# Shaping a nanobody against YbeY

A tyrosine on a loop between two helices is the landmark of this site on endoribonuclease YbeY from Chloroflexota. Nearby lie exposed leucines, a few charged side chains and some stretches of strand. The binder is a 112-residue nanobody, and each step mutates the best design so far, the parent. All structures and binding outcomes here are computed, and none is measured.

Target sequence: MVTHPPSRLTLEHPPNTPSPPQEEGIMVTLQVKRNIRLLVEKSKLLQAAQLTLDMAELAQKAELGIVIGNDEFIRSLNKKYRQVDAPTDVLSFTAGEVDPDTSDLYLGDVVISLPRAQEQANTGGHLLVEELQLLVVHGSLHLLGYDHVEASEKNKMQAAQDKILGELGVRAIGKL

Starting nanobody: EVQLVESGGGLVQAGGSLRLSCVASGITIGNHIMAWYRQPPGNERDWVATIVNSGTAYADSVKGRFTVSRDNAKNTLYLQMNSLEPEDTATYYCWDYRNKIWGQGTLVTVSS

Modelled complex:
Amino acid sequence: MVTHPPSRLTLEHPPNTPSPPQEEGIMVTLQVKRNIRLLVEKSKLLQAAQLTLDMAELAQKAELGIVIGNDEFIRSLNKKYRQVDAPTDVLSFTAGEVDPDTSDLYLGDVVISLPRAQEQANTGGHLLVEELQLLVVHGSLHLLGYDHVEASEKNKMQAAQDKILGELGVRAIGKL
Amino acid sequence: EVQLVESGGGLVQAGGSLRLSCVASGITIGNHIMAWYRQPPGNERDWVATIVNSGTAYADSVKGRFTVSRDNAKNTLYLQMNSLEPEDTATYYCWDYRNKIWGQGTLVTVSS
């Protein structure tokens, strides 16, 4: 799920899908790709990302994007950036860009396959929204530099993930 | 054992420059979000600068004078401090957001 070094995910902007303004500046945005019917409360996904950012205690305002797509969309990204021609449940695209005027930090994007999330929720016996929150937390931790390749890093990431899911009221469902 | 060790502090005249180093051992810091903080005598630690991949952010009080960078081959985070002022006097600490660890600090004293 960790992607190669930074390329900003350039998403085609569909007409009439503006980002809503937010009072505190935009911390987390959510884009649902065309022809995706997302039947979960979107605020729960935003909450999952925001809580993950809060856990990091960064001194400056940090931002990330969540993108919900289908298997074909995420497969094309996986093939292009990881050289794996297959769908996957989540990809994280790290950016690490700083707005020169505001010092706001753009961490990157978390891209999720809705069909894979649904299949994993069904297999695991939990709600789709819980699976999506898990994938958002997981992807956001990768944007914050967490990794699970080495055993010690895996334990730290697992602990962070479990803590955040607990704060969301979601059982520890994402074994690394 | 994960350790961060700062060095490069010392006494410098106002207007001068110093380069601080923070060497990491027990981890590879290349993709970590890392920061410099400073603690003036008798005060709380204040954020100075953060580095994320190639992006950097600075506290208003140091913008244009300080530059954070890293050298992954040396597993080292740097803080280049130019145009130093007496209010920059502090113990400087590096911070690894992933491991939640501090270094022991390096003292910078800026004299008038």
């Amino acid at each position: 799920m960790v992607t190669h070094p930074p390329s900003r995910l350039t998403l085609e902007h569909p007409p009439n899908t503006p980002s809503p303004p937010q009072e505190e500046g935009i911390m987390v945005t959510l884009q649902v790709k065309r022809n995706i019917r997302l039947l979960v409360e979107k605020s729960k996904l935003l909450q999952a990302a925001q809580l993950t950012l809060d856990m990091a205690e960064l001194a400056q305002k940090a931002e990330l994007g969540i993108v919900i797509g289908n298997d074909e969309f995420i497969r094309s990204l996986n093939k292009k950036y990881r050289q794996v021609d297959a769908p996957t449940d989540v990809l994280s695209f790290t950016a690490g860009e700083v707005d020169p005027d505001t010092s706001d930090l753009y961490l990157g994007d978390v891209v999720i396959s809705l069909p894979r999330a649904q299949e994993q929720a069904n297999t695991g016996g939990h709600l789709l929204v819980e699976e999506l929150q898990l994938l958002v937390v997981h992807g956001s931790l990768h944007l914050l530099g967490y990794d699970h390749v080495e055993a010690s890093e895996k334990n730290k990431m697992q602990a962070a993930q479990d803590k955040i899911l607990g704060e969301l009221g979601v059982r520890a469902i994402g074994k690394l | 054992e994960v350790q961060l060790v700062e060095s490069g502090g010392g006494l410098v005249q106002a207007g001068g420059s110093l380069r601080l180093s923070c060497v990491a051992s027990g981890i590879t810091i290349g993709n970590h979000i890392m920061a410099w903080y400073r603690q003036p005598p008798g005060n709380e630690r204040d954020w100075v600068a953060t580095i994320v991949n190639s992006g950097t952010a600075y506290a208003d009080s140091v913008k244009g004078r300080f530059t954070v960078s890293r050298d992954n081959a040396k597993n080292t985070l740097y803080l280049q401090m130019n145009s130093l002022e007496p209010e920059d006097t502090a113990t400087y600490y590096c911070w690894d957001y992933r491991n939640k660890i501090w270094g022991q600090g390096t003292l910078v004293t800026v004299s008038s």

Residues are numbered sequentially along each chain, not by an antibody scheme.

## The binder's CDR loops

The first step puts arginine in place of Asn53, a CDR2 residue that only grazes the target's Thr94, Ala95 and Gly96. Relative to the parent, the mutation seems to strongly disfavor complex formation in the model. No reliable pose emerges, and the old, faint contacts do not explain why.

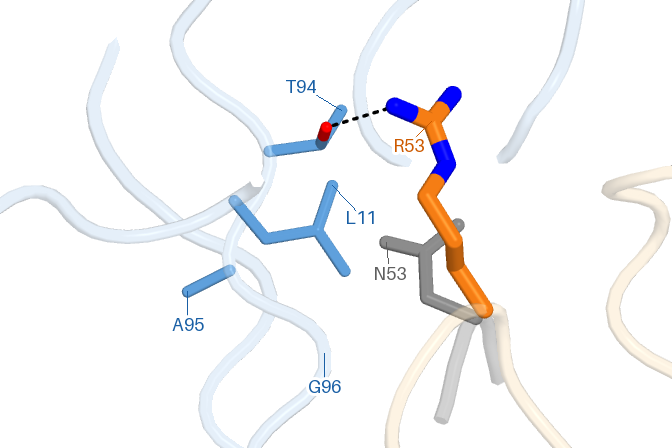
Arginine in place of Asn53 near the target's Thr94, Ala95 and Gly96, with the old side chain gray, the new one orange and target residues blue. These views use one predicted model apiece and draw its polar contacts as dashes; a bond that most other predictions lack is treated as absent in the text.

Next comes lysine in place of Tyr97, whose ring in CDR3 rests against the target's Glu57 and Leu58. This is expected to weaken binding greatly, and the variant finds no convincing pose. Lysine could complement the glutamate, but it probably cannot cover the leucine as a broad ring does.

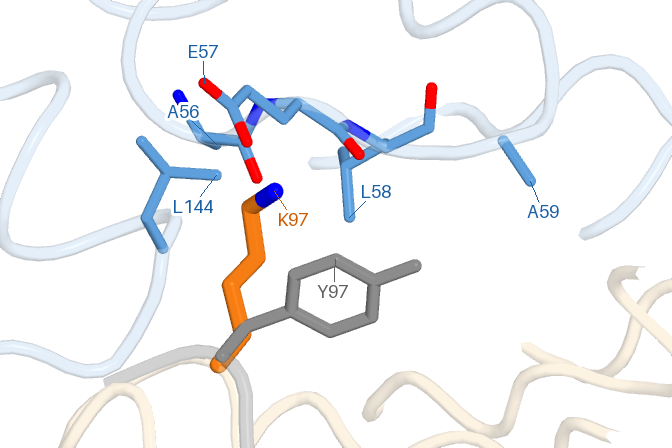
Lysine in place of Tyr97, overlaid on the parent's pose near the target's Glu57 and Leu58.

Also in CDR3, we try tryptophan in place of Lys100, which hydrogen-bonds to the backbone of the target's Met55. Predicted binding is much weaker, with the binder's placement uncertain. A rigid indole may be unable to mimic lysine's flexible reach.

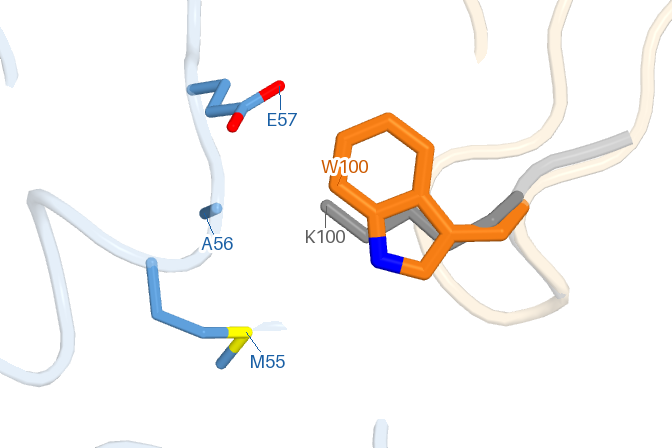
Tryptophan in place of Lys100, overlaid on the parent's pose near the target's Met55, Ala56 and Glu57.

The next step combines histidine in place of Ile27, serine in place of Val52, arginine in place of Thr56 and tryptophan in place of Arg98. Ile27 and Thr56 skim the target, while Val52 lies against its Gly96 and Leu105. Arg98 engages the target's Gly145 backbone and Tyr146, and forms a salt bridge with Glu153. The set appears detrimental to predicted binding. With no trustworthy pose, no single mutation can be blamed, and the starting design remains the parent.

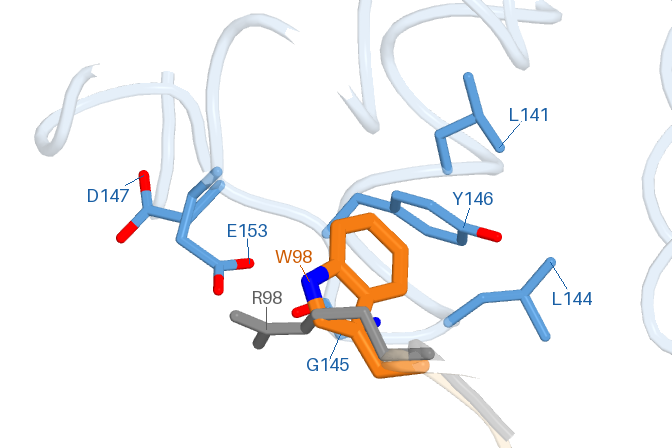
Tryptophan in place of Arg98, overlaid on the parent's pose near the target's Gly145, Tyr146 and Glu153.

## The loop around Tyr146

In CDR1, we put tyrosine in place of His32, which has no consistent contact. The modelled interaction gains strength over the parent, and the mutation is kept. The new ring meets the target's Gly145 and Tyr146, hydrogen-bonding to the latter. The binder's Ile33 and Asn53 gain backbone hydrogen bonds to Leu144 and Leu143, while its Gly55 loses one to Gly96. The longer side chain probably helps seat the binder against this loop.

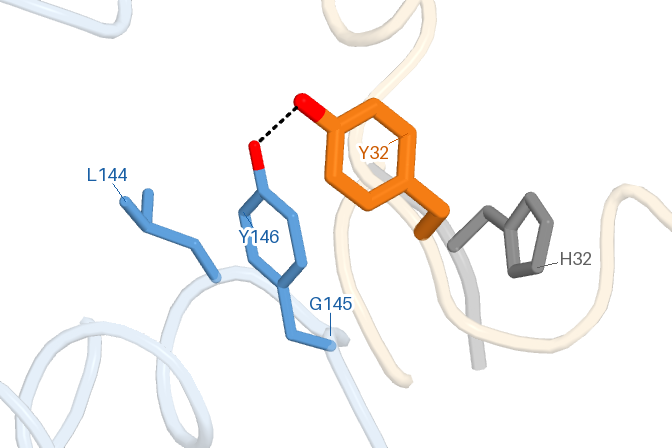
Tyrosine in place of His32 beside the target's Leu144, Gly145 and Tyr146.

Then come leucine in place of Ile33, methionine in place of Asn53, tyrosine in place of Gly55 and aspartate in place of Thr56. Besides their new hydrogen bonds, Ile33 and Asn53 touch the target's Leu58 and Thr94 respectively; the other two make only glancing contact. In the model, the combination seems to strongly disfavor complex formation. No dependable pose results. Crowding in CDR2 is plausible, but the mutations cannot be separated.

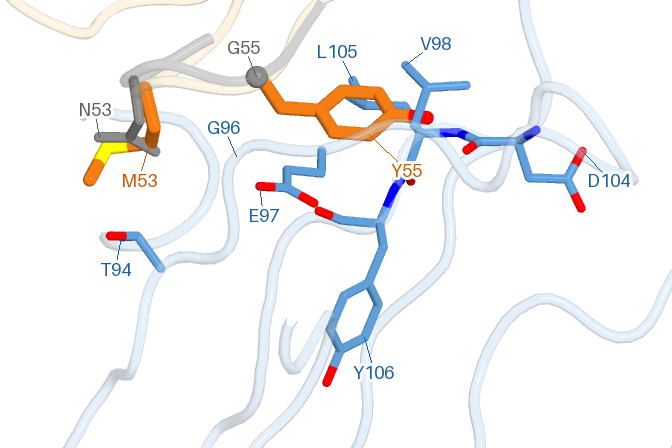
Tyrosine in place of Gly55 and methionine in place of Asn53, overlaid on the parent's pose near the target's Thr94, Gly96 and Leu105.

## CDR3 and the helix bearing Lys156

We now try aspartate in place of Asn99, which hydrogen-bonds to the target's Lys156. This is expected to improve binding, and it becomes the parent. The hydrogen bond turns into a salt bridge, so charge pairing is the likely benefit, even though the binder's positive Arg98 now also sits near that lysine.

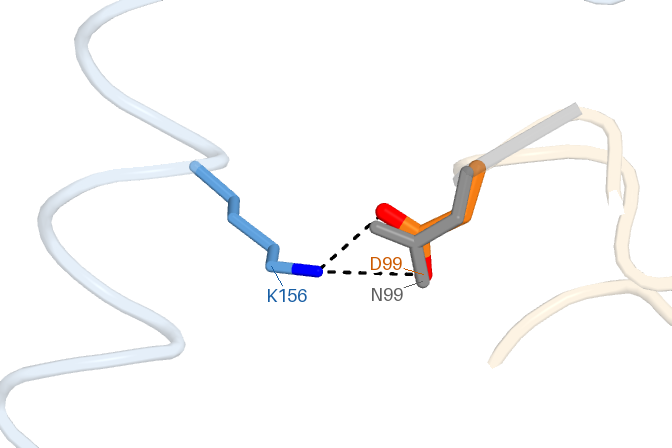
Aspartate in place of Asn99 beside the target's Lys156.

Next door, we put valine in place of Arg98, which lies against the target's Tyr146 and the like-charged Lys156. Predicted binding is much weaker. Valine keeps the tyrosine contact but loses the lysine, and the binder shifts. In this parent, arginine's reach may matter more than its awkward charge.

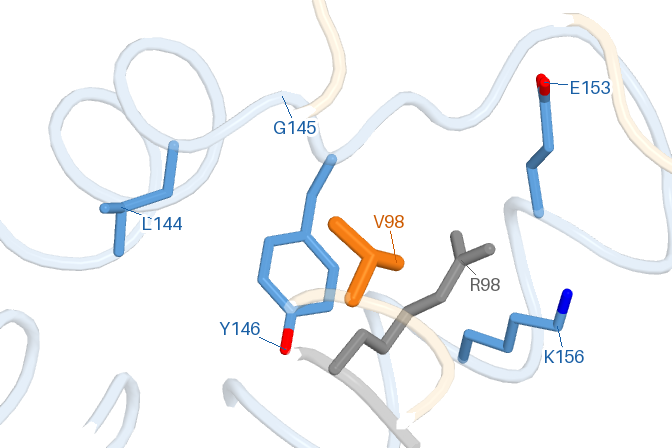
Valine in place of Arg98 near the target's Tyr146, Glu153 and Lys156.

Another step brings valine in place of Tyr32, asparagine in place of Tyr58, glutamine in place of Asp99 and asparagine in place of Lys100. Tyr32 covers the target's Gly145 and Tyr146, and Tyr58 brushes its Ser103. Asp99 pairs with Lys156, while Lys100 bonds to the target's Met55 backbone and pairs with Glu57. Together the mutations appear highly detrimental to predicted binding, leaving no credible pose. Removing ring packing and salt bridges at once is a likely cause.

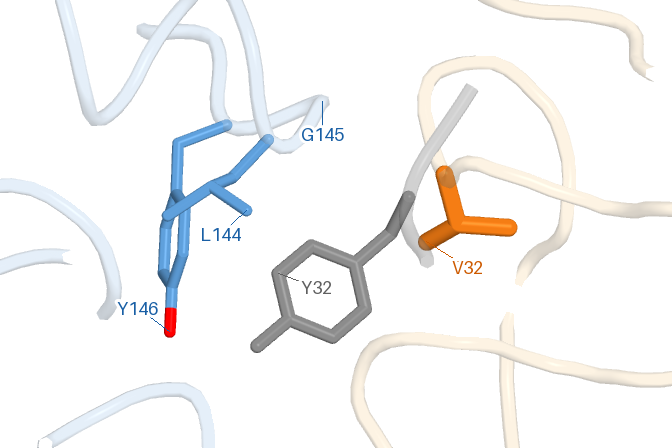
Valine in place of Tyr32 near the target's Leu144, Gly145 and Tyr146.

## CDR2, Gln60 and the target's strands

Here we try asparagine in place of Thr50, which hydrogen-bonds to the target's Gln60. The modelled interaction loses strength against the parent. Asn50 bonds to the target's Gly96 backbone instead, and the binder moves: its Ile33 leaves Leu58, and its framework Trp47 leaves Ala59 and Gln60. The new contacts apparently do not repay those losses.

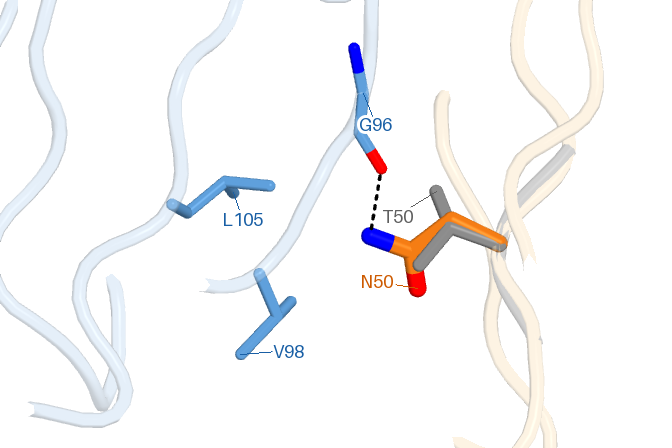
Asparagine in place of Thr50 near the target's Gly96, Val98 and Leu105, with the parent overlaid on the new pose.

Next is aspartate in place of Ser54, which has no regular partner on the target. The mutation seems to leave predicted complex formation about unaffected, so the parent stays. Aspartate only grazes the target's His4, probably too lightly to matter.

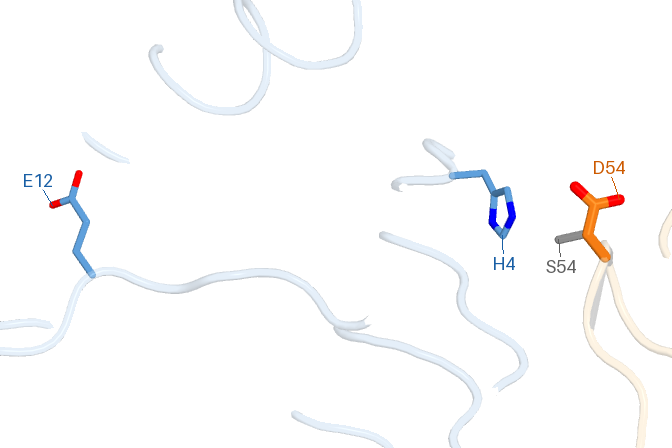
Aspartate in place of Ser54 near the target's His4 and Glu12.

## The leucine patch and its rim

This step pairs proline in place of Ile33 with valine in place of Arg98. Ile33 touches the target's Leu58 and Leu144, sharing a backbone hydrogen bond with the latter, and Arg98 still lies against Tyr146 and Lys156. The pair is expected to improve binding, and both are carried forward.

Proline keeps only the Leu58 contact. The binder's Val98 now reaches both Tyr146 and Lys156 without charge repulsion, and its Tyr97 gains a hydrogen bond to the target's Ala59 backbone. Valine alone fared badly on this same parent, so proline may shape CDR1 in a way that lets it fit.

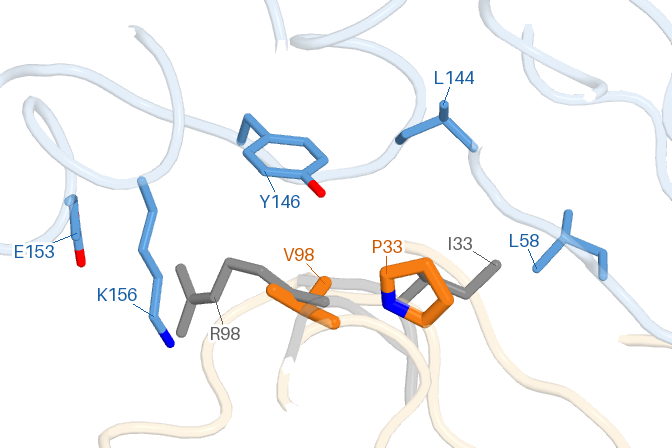
Valine in place of Arg98 and proline in place of Ile33 near the target's Leu58, Leu144, Tyr146 and Lys156.

We then try leucine in place of Tyr32, phenylalanine in place of Val52, threonine in place of Asn53 and isoleucine in place of Gly55. Tyr32 spans the target's Gly145, Tyr146 and Lys156, and Val52 sits among Leu105, Leu107 and Leu144. Asn53 touches Thr94 and bonds to the Leu143 backbone, while Gly55 hardly makes contact. Predicted binding is weaker. Phe52 and Ile55 add packing, but Leu32 retains only Tyr146, and hydrogen bonds from the binder's positions 53 and 97 disappear. Those losses may outweigh the added hydrophobic contact.

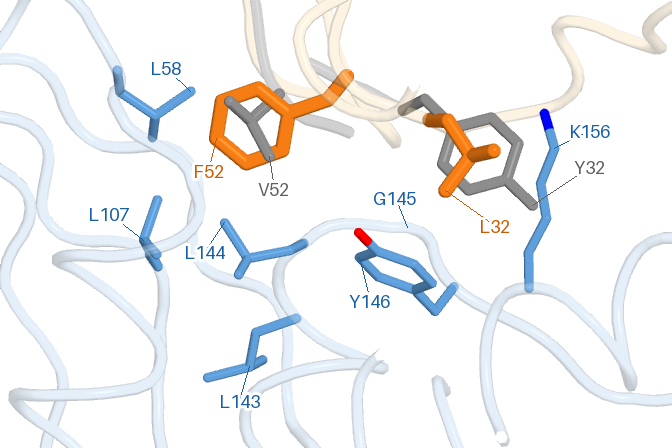
Phenylalanine in place of Val52 and leucine in place of Tyr32 near the target's Leu58, Leu107, Leu144 and Tyr146.

The next set is proline in place of Ile27, asparagine in place of Thr50, arginine in place of Asn53 and aspartate in place of Ser54. Ile27 brushes the target's Lys156, Thr50 bonds to Gln60, Asn53 holds Thr94 and Leu143, and Ser54 skims the stretch around Gly96. The set appears beneficial to predicted binding and becomes the parent.

Pro27 meets the target's Ser152, Asn50 keeps Gln60, and Asp54 has no steady partner. Arg53 lies along Thr94, Leu143 and Gly145 and bonds to the His142 backbone, while the binder's Tyr32 lets go of Gly145 and Tyr146. No mutation can take sole credit. Arg53 and Asn50 each did poorly alone on earlier parents, so their value seems to depend on their surroundings.

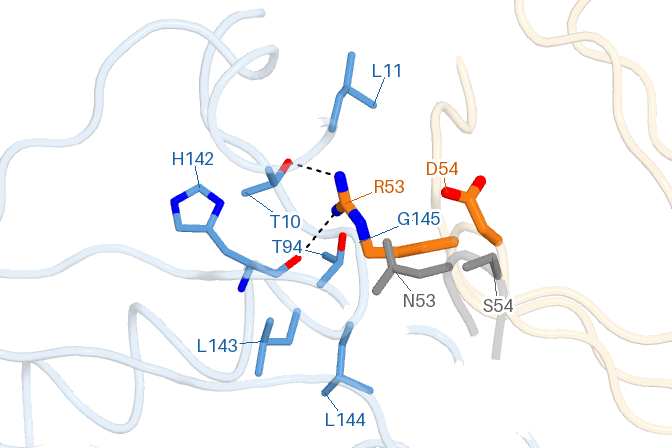
Arginine in place of Asn53 and aspartate in place of Ser54 near the target's Thr94, His142, Leu143 and Gly145.

Now we put alanine in place of Gly55, which lightly brushes the target's Gly96, Val98 and Leu105. The modelled interaction gains strength over the parent, and the mutation is kept. Alanine settles against Gly96, its methyl probably filling a small gap.

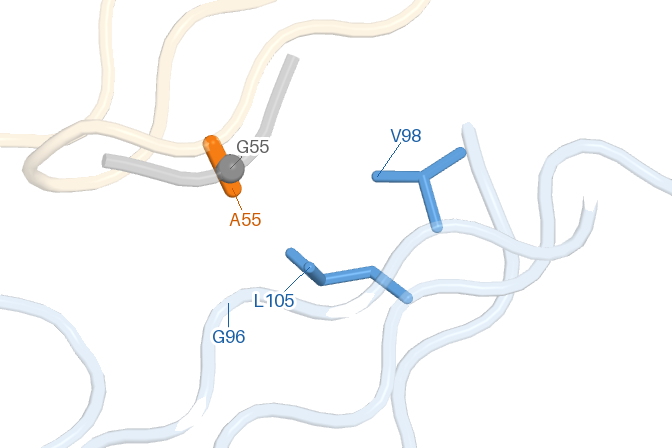
Alanine in place of Gly55 beside the target's Gly96, Val98 and Leu105.

## What this target wants

That last variant is the best overall, with a confidently modelled interface and predicted binding far stronger than at the start.

Final nanobody: EVQLVESGGGLVQAGGSLRLSCVASGPTIGNYPMAWYRQPPGNERDWVANIVRDATAYADSVKGRFTVSRDNAKNTLYLQMNSLEPEDTATYYCWDYVDKIWGQGTLVTVSS

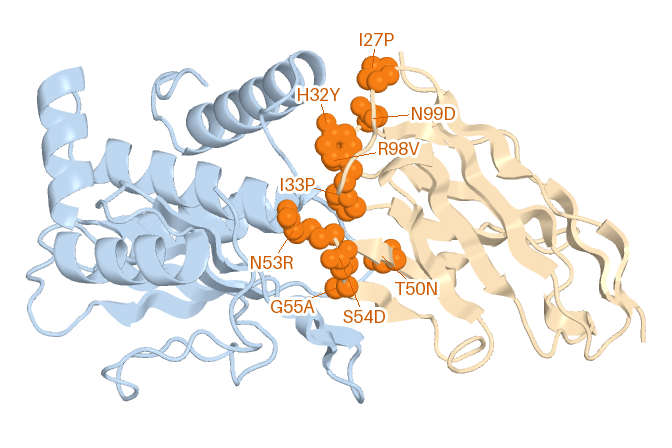
The final complex, with the target pale blue, the binder pale orange and side chains that differ from the start as orange spheres.

The predictions favor nonpolar cover for the target's Leu58, supplied by the binder's Pro33, Val52 and Tyr97, with Val52 also reaching Leu105. Around it they favor complementary charges: the binder's Asp99 for the target's Lys156, and its Lys100 for Glu57. Tyrosine suits binder position 32, ending up against Lys156, and a small alanine suits position 55, against the target's Gly96.

Other preferences are conditional. Valine at binder position 98 serves the target's Tyr146 when Pro33 accompanies it. The long Arg53, reaching the target's His142 backbone, and the polar Asn50, facing Gln60, are favored only as part of a combination.

The predictions argue against trading the binder's Tyr97 ring for lysine or its Lys100 for a bulky aromatic, and against shifts that pull it off Leu58 and Ala59. Large side chains at binder position 55 also look risky, though they were tried only alongside other mutations.